The target was a 2Fe-2S ferredoxin-type domain-containing protein from the Nitrospinae/Tectomicrobia group.

Target sequence: MATVRIENLGIEYEGETGWNLLECDLLREVDHPHDCGGNCACSTCKVAVILGGENLSPQGEDERDTLDAYGWDPDAFRLACQCVIQGGGEIVIRLPDPE

Starting minibinder sequence: SKRRKRLYKRFFRENGKRIHKEYREEILSKHSLEEMRRFLEKRGMPLEKSLSEKRLKDLFVMRVMLEHPGDFKRIMRREFRKWLNQ

Backbone model:
């Protein structure tokens, strides 16, 4: 279990190891965009990882390529559908701000 | 090639949401909500009783697609080829 905090929404929950952040957010009824259904082909599930990136699965080449293709810095952002919880520490993220 | 990759990314931006929605509806038409819940529970997903029907469906489709990516990939390739010929 990891403590997941969504800083800009004021949401906190305990996420299970082995599930990705998008799945965990959807389980908690968080309004998290996911146009490609978690298939690493769009950037709509993008998050900024503020703290605890070491508790997430490593960023792969496909994820980096997708972020780069949509104009996002892959060193500053992750795709939540690719972020599998692997550690039991704290994870702090921000979802994209509403318009 | 790099050009083909860029064209595919553009194709997906323009069409991916619609194609995903159509495929999602096909998957959902073959299963009951009870089957979806059992499928996810068998995999250890911690489903709350209060989880909305919409979110149960979203999670089910996502997990099916993550475990069986070939079907959607075939649909996307077919649609991409059609898009290139327009």
């Amino acid at each position: 279990m990891a403590t997941v905090r969504i800083e800009n929404l004021g949401i906190e929950y305990e996420g299970e190891t082995g599930w990705n952040l998008l799945e965990c957010d959807l389980l908690r009824e968080v309004d998290h965009p996911h146009d490609c259904g978690g298939n690493c082909a769009c950037s709509t599930c993008k998050v900024a990882v503020i703290l605890g990136g070491e508790n997430l699965s490593p960023q792969g080449e496909d994820e980096r390529d997708t972020l780069d293709a949509y104009g996002w810095d892959p060193d500053a952002f992750r795709l939540a559908c690719q972020c599998v919880i692997q550690g039991g520490g704290e994870i702090v993220i921000r979802l994209p701000d509403p318009e | 090639s790099k050009r083909r990759k860029r064209l595919y990314k553009r194709f997906f931006r323009e069409n991916g949401k619609r194609i995903h929605k159509e495929y999602r509806e096909e998957i959902l038409s073959k299963h009951s909500l009870e089957e979806m819940r059992r499928f996810l529970e068998k995999r250890g997903m911690p489903l709350e009783k209060s989880l909305s029907e919409k979110r149960l469906k979203d999670l089910f489709v996502m997990r099916v697609m993550l475990e069986h990516p070939g079907d959607f990939k075939r649909i996307m390739r077919r649609e991409f080829r059609k898009w290139l010929n327009q």

Every complex here was modeled, and every binding outcome was a prediction from those models, not a measurement.

## Variant 1: position 21

We begin with arginine in place of the binder's Lys21, which left predicted binding about the same. Neither side chain, on helix 1, made steady contact with the target. Elsewhere, binder Lys5 lost its salt bridge to target Asp65. The starting design remained the template, our best design so far.

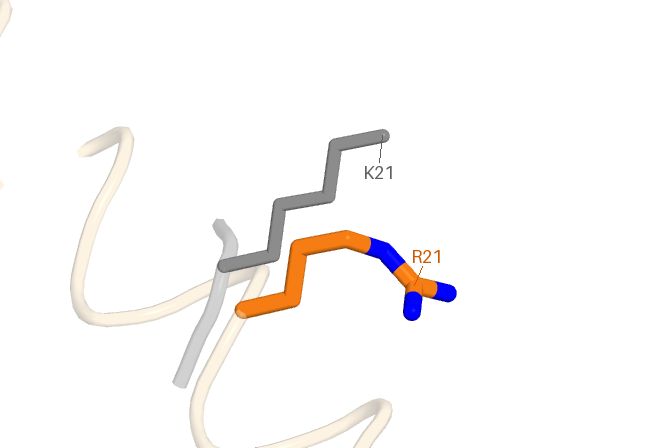
Arginine (orange) in place of Lys21 (gray), with target residues, otherwise blue, too distant to be drawn. These views use one predicted model apiece and draw its polar contacts as dashes; the description keeps to bonds found in a majority of the models.

## Variant 2: position 55

With serine in place of Arg55, on helix 3, predicted affinity increased. The arginine had rested against the target's Leu26 and Glu29 and hydrogen-bonded to its Val30 backbone. Serine hydrogen-bonded to Glu29 instead, while binder Phe12 gained contact with target Tyr70. A short hydrogen-bond donor may fit beside this glutamate more easily than a long, flexible one. This variant became the template.

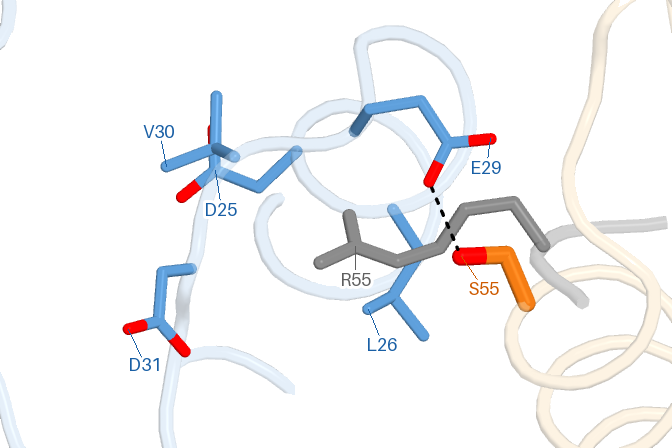
Serine in place of Arg55, with target Leu26, Glu29 and Val30.

## Variant 3: positions 43, 65 and 66

Valine in place of Arg43, isoleucine in place of Met65 and valine in place of Leu66 were together predicted to be harmless, though no improvement. Position 43, on helix 2, only grazed target Trp19 before and after. On helix 3, Ile65 drew back from target Asn39, and Val66 gave up faint contacts with target Asn20, Glu23 and Gly38. The individual effects could not be separated, and none of these substitutions was kept.

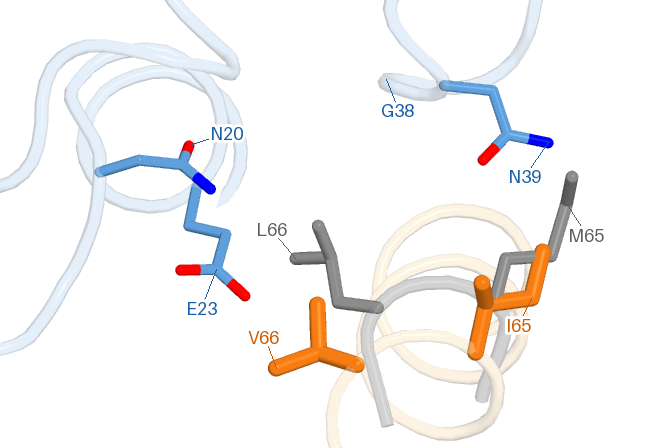
Valine in place of Leu66 and isoleucine in place of Met65, with target Asn20, Glu23, Gly38 and Asn39.

## Variant 4: position 12

Histidine in place of Phe12, on helix 1, was neither favored nor disfavored by the calculation. Both rings lay against target Ala41 and Tyr70, and histidine added a hydrogen bond to the Ala41 backbone. Perhaps that bond only repaid the cost of taking a polar ring out of water. The template kept phenylalanine.

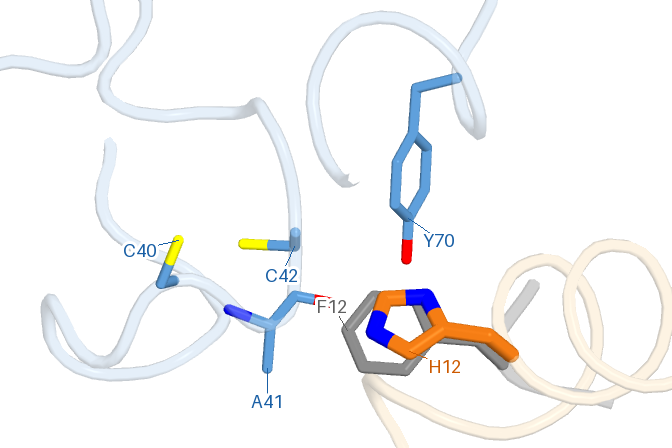
Histidine in place of Phe12, with target Cys40, Ala41, Cys42 and Tyr70.

## Variant 5: position 5

Predicted affinity held steady with arginine in place of Lys5, early in helix 1. The lysine had only brushed target Asp65, whereas arginine formed a salt bridge with it. Charge pairs often add little where water competes for them, which may have applied here. The substitution was not carried forward.

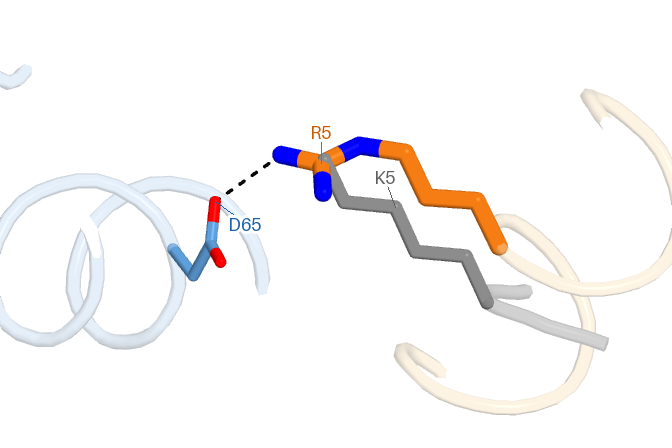
Arginine in place of Lys5, with target Asp65.

## Variant 6: positions 17, 21 and 61

A variant with isoleucine in place of Lys17, arginine in place of Lys21 and serine in place of Val61 was predicted to bind better. On helix 1, Lys17 had leaned on target Asp35 and formed a salt bridge with it. Ile17 kept the packing and also reached target Cys42, while binder Arg21 took over the bridge. Position 61, on helix 3, had no lasting target contact either way.

Added nonpolar packing is a plausible explanation, but no single substitution could claim the gain. All three entered the template.

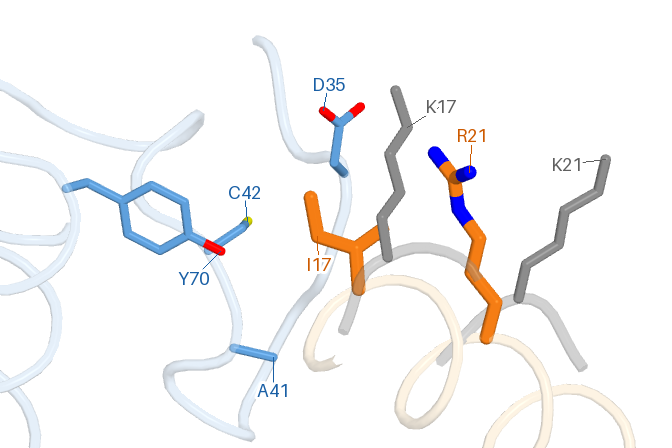
Isoleucine in place of Lys17 and arginine in place of Lys21, with target Asp35, Ala41, Cys42 and Tyr70.

## Variant 7: position 63

Tyrosine in place of Arg63, on helix 3, made predicted binding far weaker. Arginine had lain against target Trp19 while pairing its charge with target Glu23. Tyrosine preserved the tryptophan contact but could not form the salt bridge, suggesting that the charge mattered. Arg63 stayed.

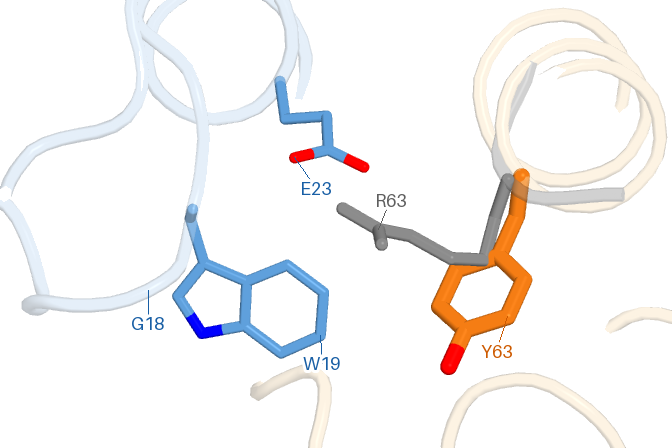
Tyrosine in place of Arg63, with target Gly18, Trp19 and Glu23.

## Variant 8: position 65

The calculation disfavored tryptophan in place of Met65. Both side chains sat against target Asn39, while nearby, target Gly38 exchanged contact with binder Leu66 for contact with binder Met62. A bulky, rigid ring may suit this target loop less well than flexible methionine, although the contacts did not settle the matter. The template was unchanged.

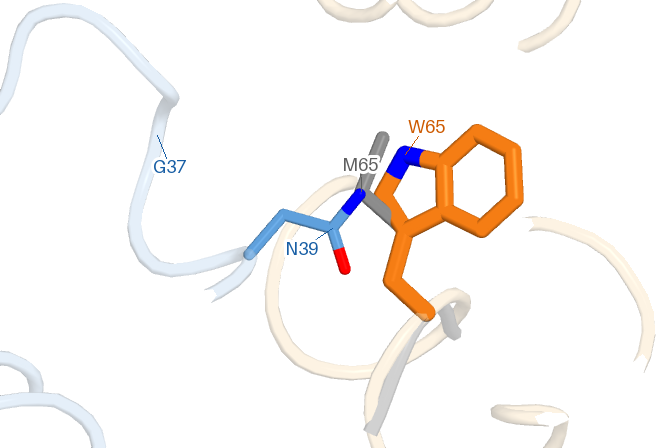
Tryptophan in place of Met65, with target Gly37 and Asn39.

## Variant 9: position 16

With methionine in place of Gly16, on helix 1, predicted affinity decreased. Methionine pressed against target Ala41, which glycine had scarcely reached. Other contacts rearranged: binder Met62 shifted from target Gly37 toward Gly38 and Asn39, and binder Leu66 and Phe72 lost their contacts with that loop. The added bulk may have disturbed a close fit. Glycine was retained.

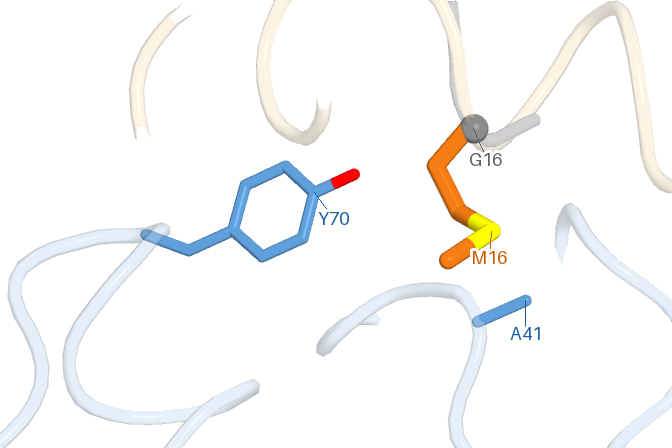
Methionine in place of Gly16, with target Ala41 and Tyr70.

## Variant 10: position 12

Leucine in place of Phe12 was predicted to be helpful. Like phenylalanine, it nestled against target Ala41, Thr66 and Tyr70, and its backbone now also hydrogen-bonded to Tyr70. Since histidine had brought no gain, a compact, nonpolar side chain may be what let the helix settle. Leu12 joined the template.

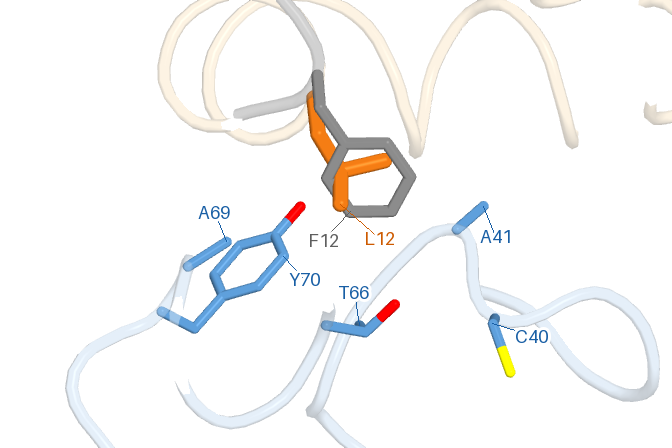
Leucine in place of Phe12, with target Ala41, Thr66 and Tyr70.

## Variant 11: position 63

Proline in place of Arg63 was predicted to be very harmful. The packing with target Trp19 and the salt bridge to target Glu23 vanished, and in a shifted pose the proline met target Gly38 and Asn39. Besides removing the charge, proline may have strained helix 3, since it cannot donate a backbone hydrogen bond. The variant was set aside.

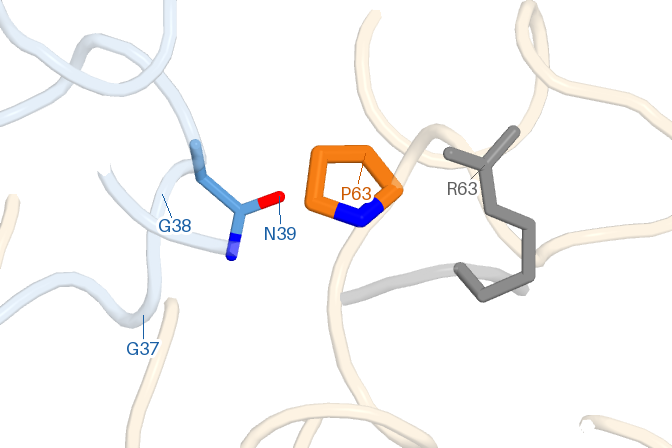
Proline in place of Arg63, with the old binder laid onto the new pose beside target Gly37, Gly38 and Asn39.

## Variant 12: position 63

Given leucine in place of Arg63, the design was predicted to bind much worse. Leucine still touched target Trp19 but offered nothing to target Glu23. Because leucine is comfortable in helices, the missing salt bridge looked like the common cause across the replacements here. The template again kept arginine.

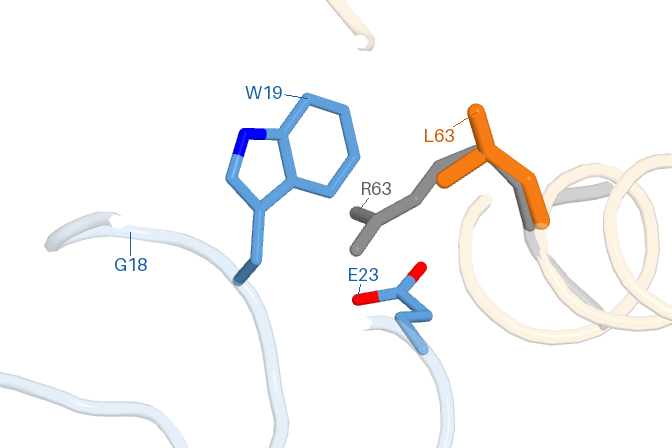
Leucine in place of Arg63, with target Gly18, Trp19 and Glu23.

## Variant 13: position 20

Serine in place of His20, on helix 1, made little difference to predicted binding. Histidine had covered target Cys36, Gly37 and Asn39 and hydrogen-bonded to the last, whereas serine touched only Cys36. A new hydrogen bond from binder Arg21 to the backbone of target Asp35 may have compensated, or the lost contacts may have contributed little. His20 remained.

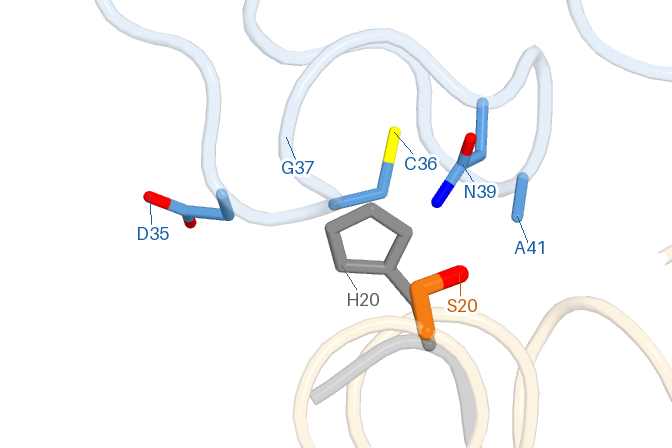
Serine in place of His20, with target Asp35, Cys36, Gly37 and Asn39.

## Variant 14: position 54

The calculation was indifferent to arginine in place of Lys54, on helix 3. Lysine had only skimmed target His34, and arginine found no steady partner. The swap preserved the charge at the rim of the interface, where little seemed to be at stake, and it was not adopted.

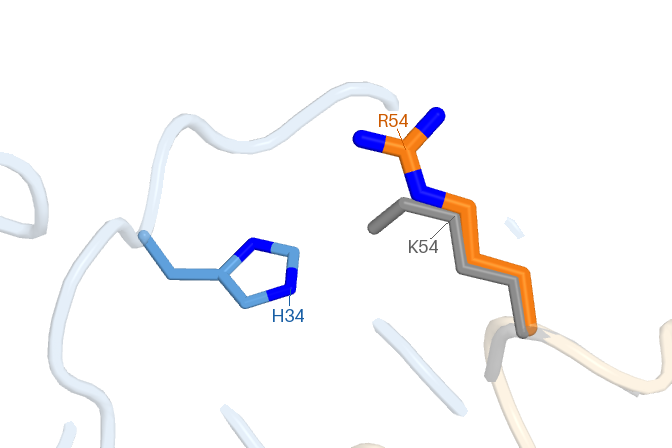
Arginine in place of Lys54, with target His34.

## Variant 15: position 21

Lysine in place of Arg21, restoring the starting residue, was predicted to be harmless but no help. The salt bridge to target Asp35 dwindled to a glancing contact. This suggested that the gain in variant 6 owed more to the binder's Ile17, Ser61 or both. The template retained Arg21.

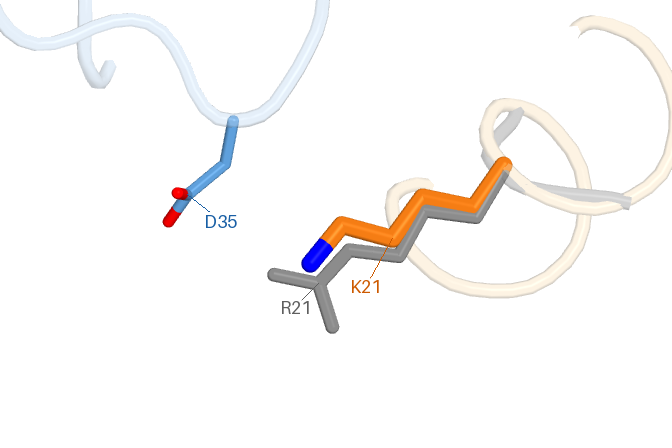
Lysine in place of Arg21, with target Asp35.

## Variant 16: position 65

With lysine in place of Met65, predicted affinity decreased sharply. Lysine still lay against target Asn39, but binder Met45, Met62 and Leu66 lost contact with target Glu23, Gly37 and Gly38, respectively. A charge with no acidic partner was probably costly at a site that had accepted methionine and isoleucine. Met65 stayed.

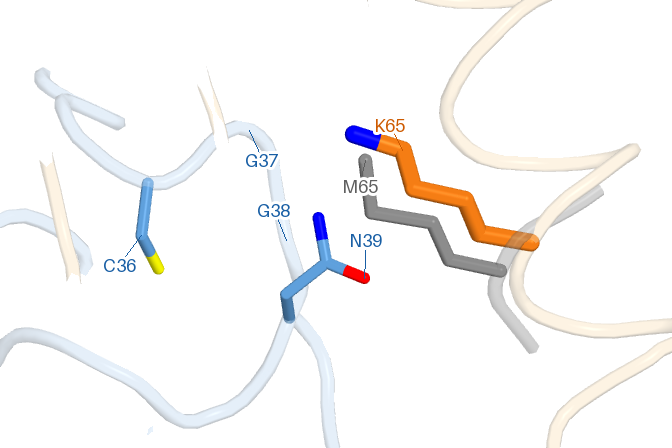
Lysine in place of Met65, with target Cys36, Gly37, Gly38 and Asn39.

## What the predictions favored

The best design overall was variant 10, predicted to bind far better than the start. It carried leucine in place of Phe12, isoleucine in place of Lys17, arginine in place of Lys21, serine in place of Arg55 and serine in place of Val61.

Final sequence: SKRRKRLYKRFLRENGIRIHREYREEILSKHSLEEMRRFLEKRGMPLEKSLSEKSLKDLFSMRVMLEHPGDFKRIMRREFRKWLNQ

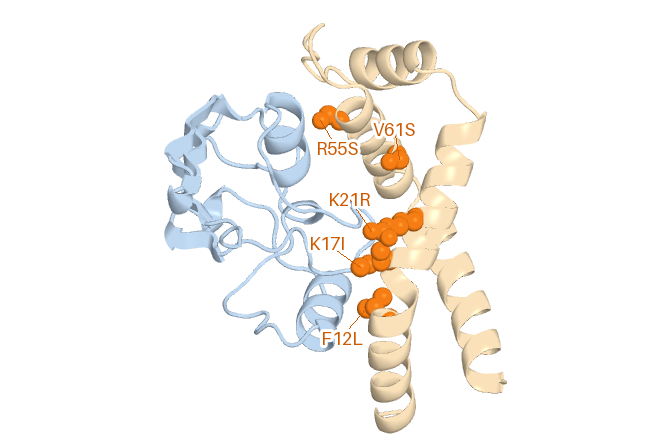
The final complex, with the target pale blue, the binder pale orange and side chains that differ from the start as orange spheres.

Helices 1 and 3 carried most of the modeled interface. On helix 3, the predictions favored arginine at 63 against target Trp19 and Glu23, a moderately sized nonpolar residue at 65 beside target Asn39, and a small hydrogen-bond donor at 55 for target Glu29. On helix 1, they favored leucine at 12 against target Ala41, Thr66 and Tyr70, glycine at 16 and, as part of a combined change, isoleucine at 17 near target Cys42. The binder's Met45, Leu59 and Met62 supplied further nonpolar packing but were never varied.

Exchanging lysine and arginine at binder positions 5, 21 and 54 mattered little, as did serine at 20. The predictions argued against added bulk at 16 or 65 and, most strongly, against placing a positive charge at 65 or removing the one at 63.